The target is a bacterial SPOR domain-containing protein.

Target sequence: MSRRIDRSWVVLASIETAEGNRCVDVFLRPDGTFGFEEFRRDPEDAGAWTPVAWFSSAVFATRAEAEAAARRAIPWFAALH

Starting minibinder: SLEELEQKLRSLQRLQSNLEQILAEQAAAAGEGGLSDRARRRNMRLIEAIIRRNEESMRETREAIRAAQ

Backbone model:
């Protein structure tokens, strides 16, 4: 489990840019809700992912809803899906 | 109240159904999601643990309903 999110959350998908400097995680929480988060990393600090915003505060009832919200919020993620 | 307990049970049953579907999707995922087989197996273990906890909650709620009748 990635330490960049709560360790009890299940990361169902993790999609990176080709450059490897951004990613989106889509996850399931133990209460059965879904969420997503965008991270960035500095090429100078290649192991440390930092949240871009607090998207993970949003709660969705389904994976599809979380992914749709991610596409609305994150243009590069929308371009890939 | 009995009404509250019955609502809780329905919510737990919906959660169970959702978790069972997610588990089945992980088991059947020949496709992509950026996940290795190791990550997929880890996900299944975590989801199974959540399912077991939910089953325990459902059992407790059913017993509370029975006791309230």
């Amino acid at each position: 489990m990635s330490r960049r999110i709560d360790r009890s959350w299940v990361v169902l998908a993790s999609i990176e840019t080709a450059e490897g400097n951004r990613c989106v995680d889509v996850f399931l929480r133990p209460d059965g809700t879904f969420g997503f988060e965008e991270f960035r990393r500095d090429p100078e600090d290649a192991g440390a992912w930092t949240p871009v915003a607090w998207f993970s505060s949003a709660v969705f009832a389904t994976r599809a809803e979380a992914e749709a919200a991610a596409r609305r919020a994150i243009p590069w993620f929308a371009a890939l899906h | 109240s009995l009404e509250e307990l019955e609502q809780k049970l329905r919510s737990l049953q919906r959660l169970q159904s959702n978790l069972e579907q997610i588990l089945a999707e992980q088991a059947a995922a020949a496709g992509e999601g950026g996940l290795s087989d190791r990550a997929r197996r880890r996900n299944m273990r975590l989801i199974e643990a959540i399912i077991r906890r939910n089953e325990e909650s459902m059992r407790e709620t059913r017993e509370a309903i029975r006791a309230a009748q």

All structures and outcomes described here are computed predictions, and none has been measured in the lab.

## Candidate 1: L15A/I50F

Binder L15, in helix 1, only grazes target D31 and G32, while I50, in helix 2, rests on target P30. Changing both is predicted to boost binding greatly, and the pair is carried forward.

A15 stays marginal, but F50 spreads across target V10, R29 and P30. Binder N18 also gains packing on target F34 and hydrogen bonds to the backbone of G32 and A61. The ring plausibly covers this patch better, though neither change is tested alone.

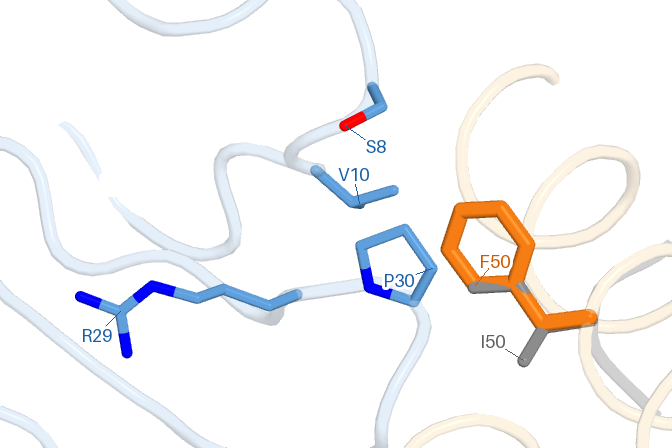
I50F near target S8, V10, R29 and P30, with the old side chain gray, the new one orange and target residues blue. Here and below, any dashes link polar atoms that lie close in one sampled model; the text goes by what most predictions agree on, which may be fewer bonds.

## Candidate 2: I22L

Binder I22, in helix 1, sits against the target's hydrophobic strand residues L12, L28 and F34. Leucine comes out far behind the best design so far, and the prediction finds no reliable binding position. The two side chains are equal in size, so the different branching may be the problem.

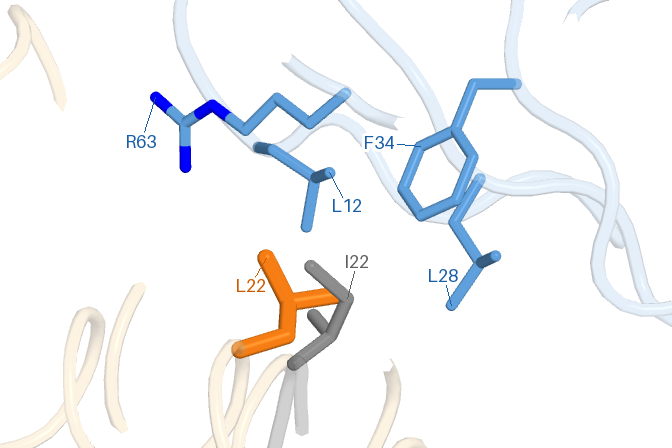
I22L beside target L12, L28, F34 and R63.

## Candidate 3: L19R/L35M

Binder L19, in helix 1, lies against target L28 and G32, and the binder's loop residue L35 brushes target V11 and L12. The modelled interface deteriorates sharply, leaving no dependable arrangement of the complex. A charge beside target L28 is the likelier cause, since burying arginine is costly and methionine is a mild substitute.

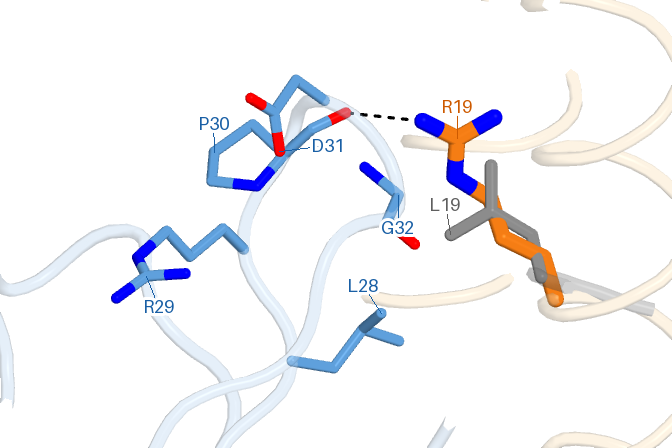
L19R beside the target stretch from L28 to G32.

## Candidate 4: I22E/L35S

Polar residues replace binder I22, which contacts target L12, L28 and F34, and L35, at the fringe of target V11 and L12. The candidate is inferior by the score.

E22 keeps target L12 and L28 and forms a salt bridge with R63, but loses F34. S35 makes no lasting contact, and binder A15 settles against target D31. The new charge pair probably does not repay placing a carboxylate on a hydrophobic patch, although the loop change may contribute.

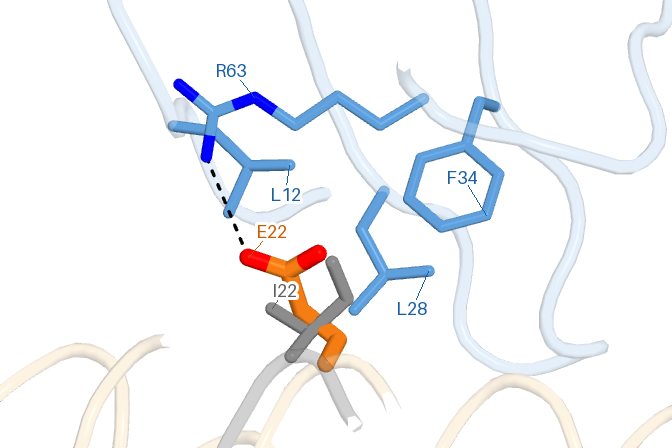
I22E with target L12, L28, F34 and R63.

## Candidate 5: N43F

Binder N43, in helix 2, touches target V10 and hydrogen-bonds to the backbone of V11. Phenylalanine is predicted to diminish binding severely, and the binder cannot be placed with confidence. The ring is likely too bulky for a position so close to the target strand.

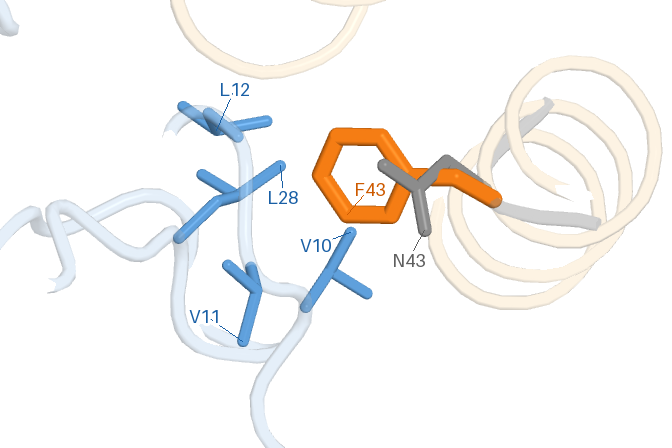
N43F, laid onto the earlier design's pose, with target V10, V11, L12 and L28.

## Candidate 6: L35M/L46R

Binder L35 skims target V11 and L12, and L46, in helix 2, leans on target V10. The modelled interface improves, making this the best design so far, with both changes kept.

M35 is as peripheral as the leucine was. R46 retains target V10 and adds hydrogen bonds to the backbone of R7, S8 and W9. Arginine suits such a site because its aliphatic stem can pack while its tip donates to loop carbonyls. That suggests position 46 as the source of the gain, without isolating it.

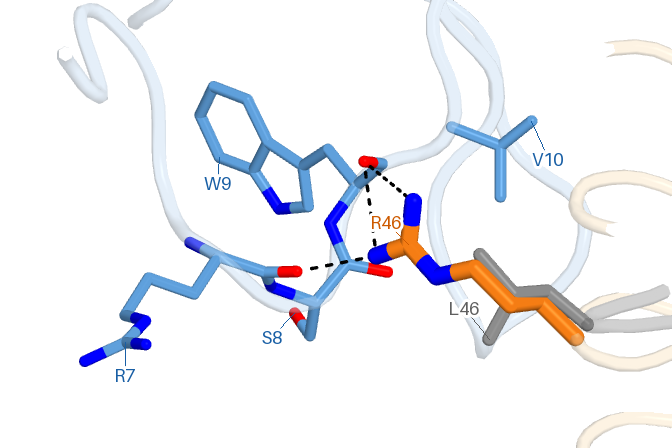
L46R alongside target R7, S8, W9 and V10.

## Candidate 7: L19F

Binder L19 contacts target L28 and G32. Phenylalanine comes out ahead in the prediction and joins the best design so far.

F19 holds both contacts and also reaches target P30. Elsewhere, binder E25 gains a salt bridge with target R63, while binder N18 and F50 stop packing against target G32 and R29, respectively. Aromatic rings pack well on proline, so broader coverage of this target loop is a reasonable explanation.

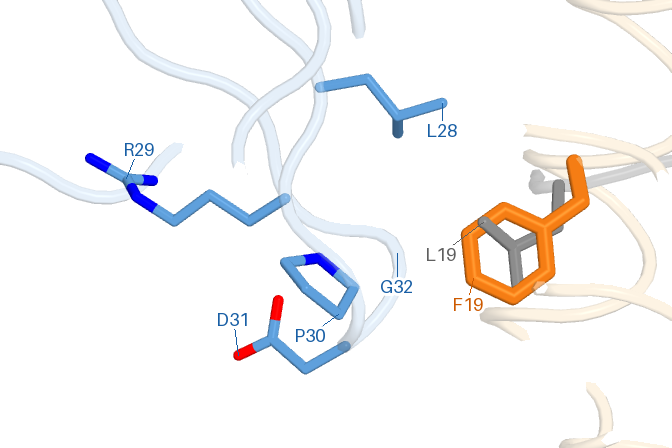
L19F next to target L28, R29, P30, D31 and G32.

## Candidate 8: F19V

Binder F19 now spans target L28, P30 and G32. Valine is far inferior by the score and yields no trustworthy model of the complex. It is probably too short to bridge those residues, and it is also less favorable in a helix than leucine or phenylalanine.

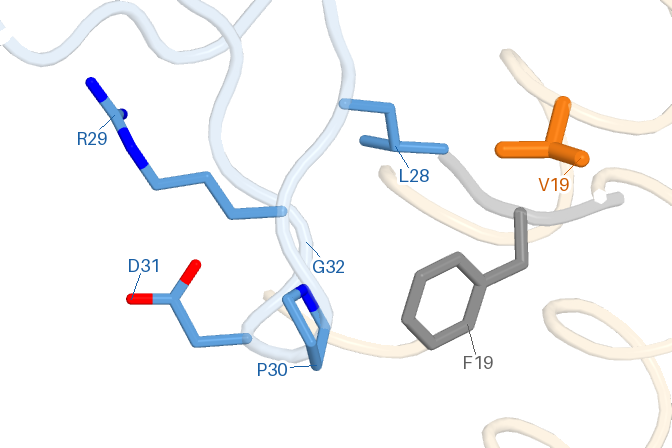
F19V facing target residues L28 through G32.

## Candidate 9: A15S/R46Q

Binder A15 lightly touches target D31 and G32, while R46 bonds to the target backbone from R7 to W9 and rests on V10. The prediction is essentially unchanged, so neither change is adopted.

S15 gains a hydrogen bond to the backbone of target D31, and Q46 keeps only target V10 and the bond to S8. Either the gain offsets the losses, or arginine's extra bonds matter less than they appear to.

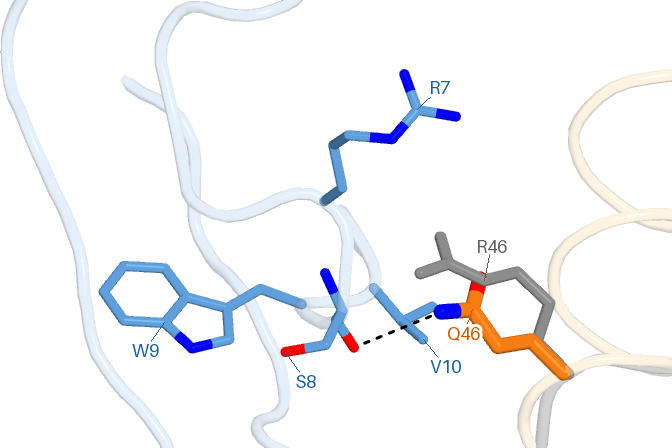
R46Q with target R7, S8, W9 and V10.

## Candidate 10: N18L/F50I

Binder N18, in helix 1, bonds to the backbone of target G32 and A61 and contacts F34, while F50 covers target V10 and P30. The pair is predicted to diminish binding greatly, and no convincing bound structure emerges. Leucine cannot make asparagine's side-chain hydrogen bonds, and isoleucine removes the ring introduced in candidate 1. Either loss could be responsible, or both.

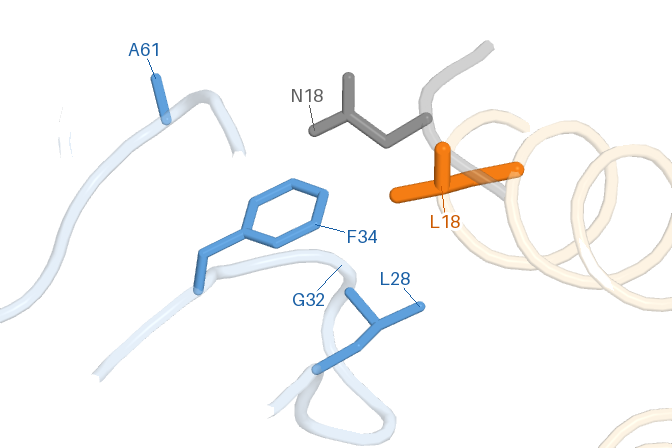
N18L among target L28, G32, F34 and A61.

## Candidate 11: N43D/R46M

Binder N43 and R46 both touch target V10 and bond to the target backbone, N43 at V11 and R46 from R7 to W9. This candidate comes out about level with the best design so far, which stays in place.

Those hydrogen bonds disappear, yet both new residues still pack against target V10, and M46 also meets S8. Well-fitting packing around V10 may therefore matter more than the bonds themselves.

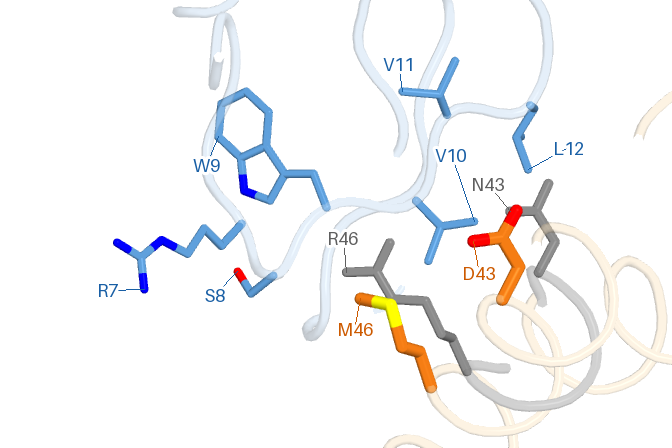
R46M and N43D along target residues R7 through L12.

## Candidate 12: M35L/I47V

In the best design so far, binder M35 lies on target L12, and I47, in helix 2, on target L28. The modelled interface holds steady, and the changes are not kept.

L35 maintains the L12 contact, V47 only just reaches L28, and binder G33 gains a backbone-to-backbone hydrogen bond with target S14. Both positions seem to tolerate conservative hydrophobic swaps, unless opposing effects cancel.

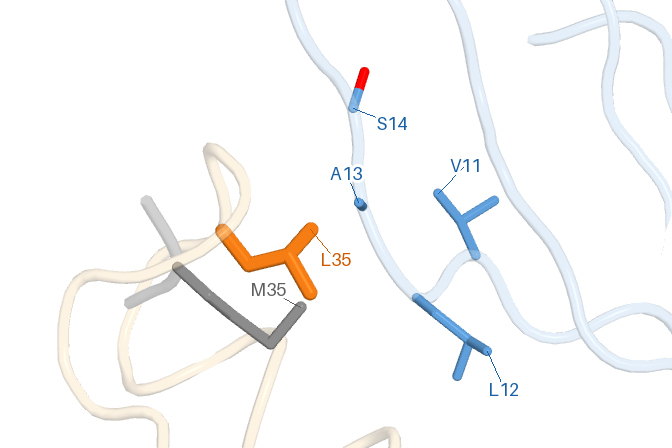
M35L near target V11, L12, A13 and S14.

## Candidate 13: N43Y

Tyrosine replaces binder N43, which meets target V10 and the backbone of V11. It comes out far behind in the prediction.

Y43 keeps both interactions and adds target L12, so its own contacts do not explain the result. However, binder I22 and I47 both lose target L28, I47 moves onto target V10, and binder E25 loses its salt bridge with target R63. The large ring seems to push the helices out of position, consistent with the result for phenylalanine here.

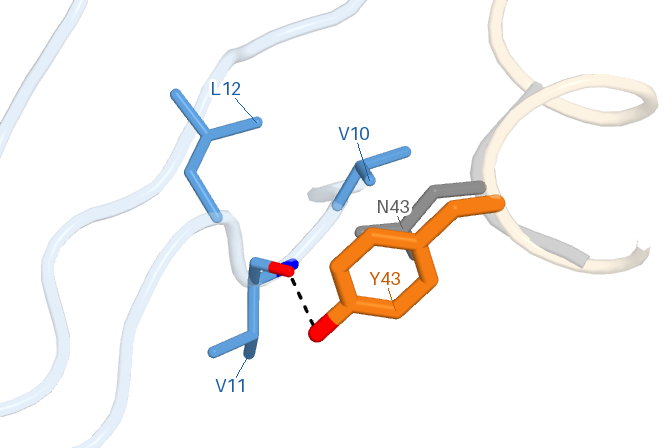
N43Y against target V10, V11 and L12.

## Candidate 14: E25V/R46Y

Binder E25, in helix 1, pairs with target R63, and R46 engages the target from R7 to V10. The modelled interface deteriorates badly, with no placement certain enough to read contacts from. Valine cannot form the salt bridge, and rigid tyrosine may not follow the target loop as arginine does. Their shares of the loss cannot be separated.

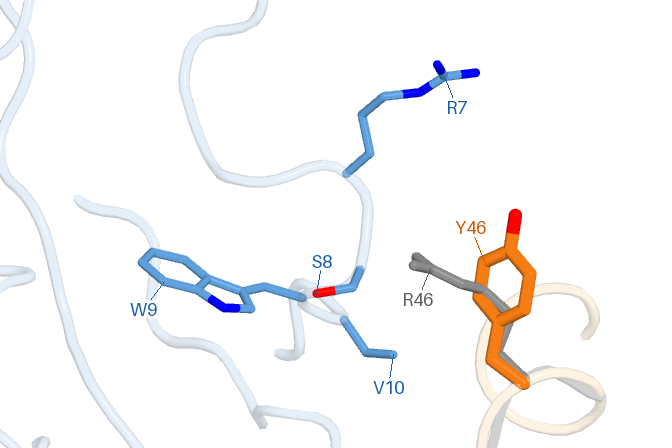
R46Y, laid onto the earlier design's pose, with target R7, S8, W9 and V10.

## Candidate 15: I22L

This change returns in a design where binder I22 touches target R63 as well as L12, L28 and F34. Leucine is inferior by the score, though by less than in candidate 2.

L22 keeps the hydrophobic contacts but loses target R63, and binder E25 loses its salt bridge to that residue. A setback in both backgrounds suggests that leucine's shape fits this spot less well.

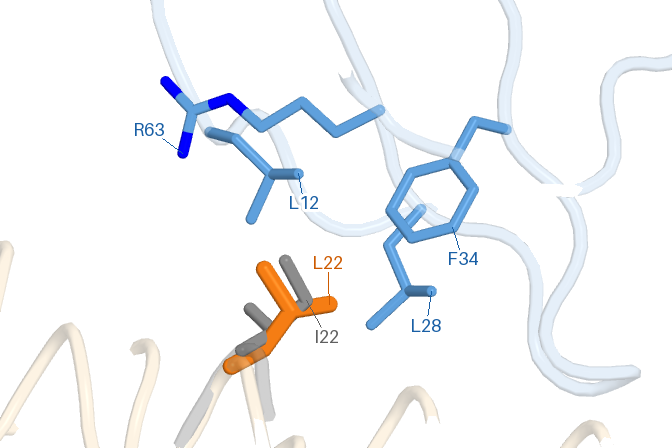
I22L amid target L12, L28, F34 and R63.

## Candidate 16: A15R/R46Y

Binder A15 sits at the edge of target D31 and G32, while R46 contacts target V10 and the backbone from R7 to W9. Together the changes are predicted to diminish binding by a wide margin.

R15 packs against target D31 and G32 and bonds to the D31 backbone, whereas Y46 retains only target V10. Tyrosine is the shared suspect with candidate 14, though it is never tested alone. Since M46 is tolerated without the hydrogen bonds, ring shape or crowding by R15 is a likelier cause than the lost bonds alone.

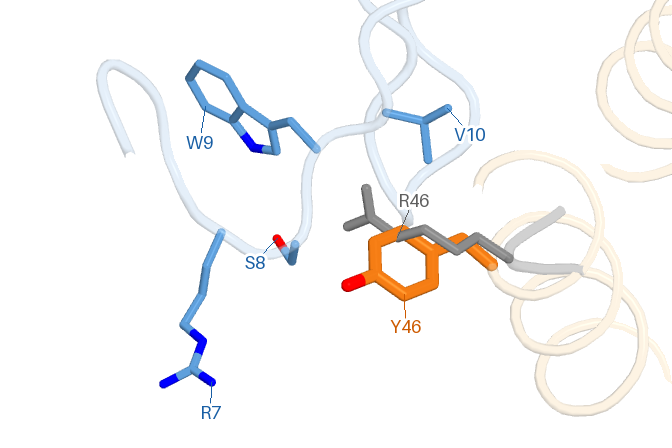
R46Y beside target R7, S8, W9 and V10.

## Candidate 17: E25D

Aspartate shortens binder E25, the salt-bridge partner of target R63. The prediction hardly moves, and glutamate is retained. D25 has no persistent target contact, so the bridge appears dispensable, as solvent-exposed charge pairs often are. Its loss is thus unlikely to explain candidates 13 to 15 by itself.

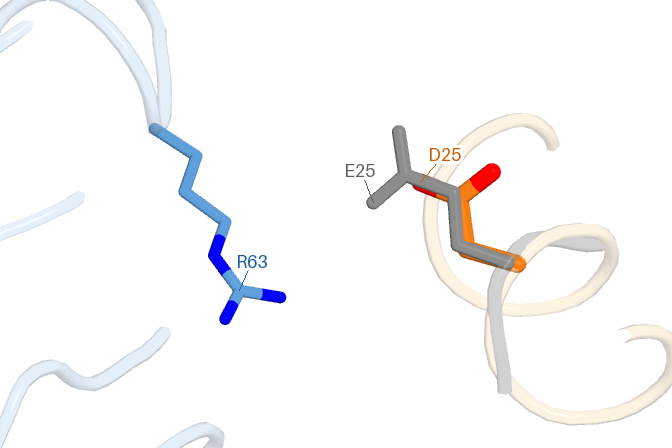
E25D with target R63.

## Candidate 18: Q7R/I22A

Binder Q7, in helix 1, has no regular contact with the target, while I22 meets target L12, L28, F34 and R63. The candidate roughly ties with the best design so far and is not carried forward.

The binder's new R7 also stays off the interface, and A22 only grazes target L12 and L28. The contacts do not explain why losing this packing costs so little. A small residue may be easier to accommodate than a misshapen one, or Q7R may compensate indirectly.

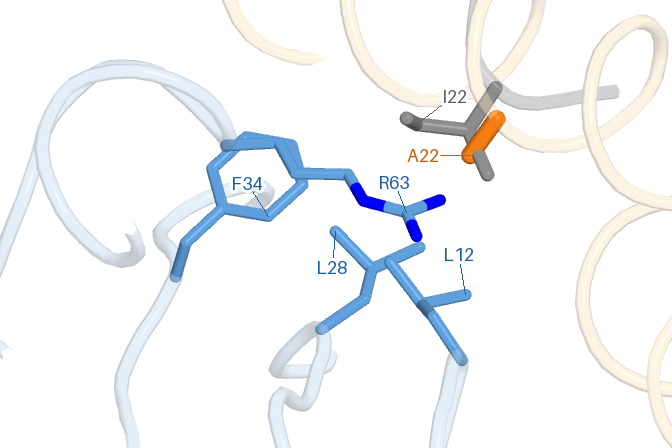
I22A opposite target L12, L28, F34 and R63.

## Candidate 19: F19W

Tryptophan enlarges the ring of binder F19, which covers target L28, P30 and G32. The modelled interface deteriorates greatly.

W19 keeps those contacts and adds a hydrogen bond to the backbone of target R29. Meanwhile, binder I47 loses target L28, and binder E25 parts from target R63. The extra bulk probably disturbs how the two helices sit, outweighing the local gain.

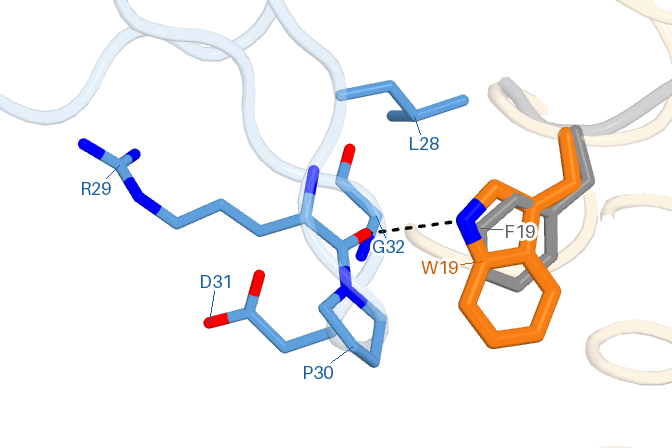
F19W by target L28, R29, P30, D31 and G32.

## The best design overall

Candidate 7 finishes on top, far ahead of the starting design in the prediction and with a confidently modelled interface. It carries L15A/L19F/L35M/L46R/I50F.

Final sequence: SLEELEQKLRSLQRAQSNFEQILAEQAAAAGEGGMSDRARRRNMRRIEAFIRRNEESMRETREAIRAAQ

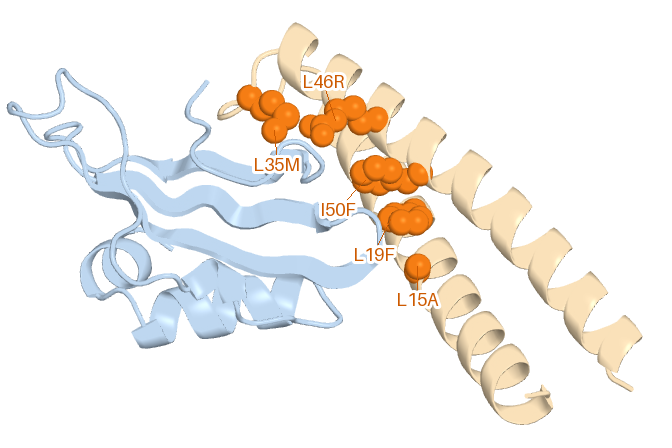
The whole final complex, with the target pale blue, the binder pale orange and side chains that differ from the start as orange spheres.

## What this target wants from a binder

The predictions favor close-fitting nonpolar coverage of target V10, L12, L28, P30 and F34, bordered by polar side chains that reach the target backbone.

On binder helix 1, they favor phenylalanine at 19, with leucine behind it and valine and tryptophan far behind. Isoleucine is preferred to leucine at 22, although alanine is tolerated alongside Q7R. N18 supplies backbone hydrogen bonds, and the best-ranked designs have a small residue at 15, but the evidence for both comes from paired changes.

On binder helix 2, the predictions favor a compact residue such as asparagine at 43. Paired changes also point to phenylalanine at 50, over target V10 and P30, and a long, flexible side chain at 46, where arginine, glutamine and methionine all appear in comparably ranked designs. Binder positions 25, 35 and 47 seem to accept conservative swaps.

The changes to avoid in the binder are aromatic rings at 43 and probably 46, a much smaller or larger residue at 19, and probably charges at 19 or 22. An added hydrogen bond or salt bridge is not expected to help if the side chain that makes it upsets the surrounding packing.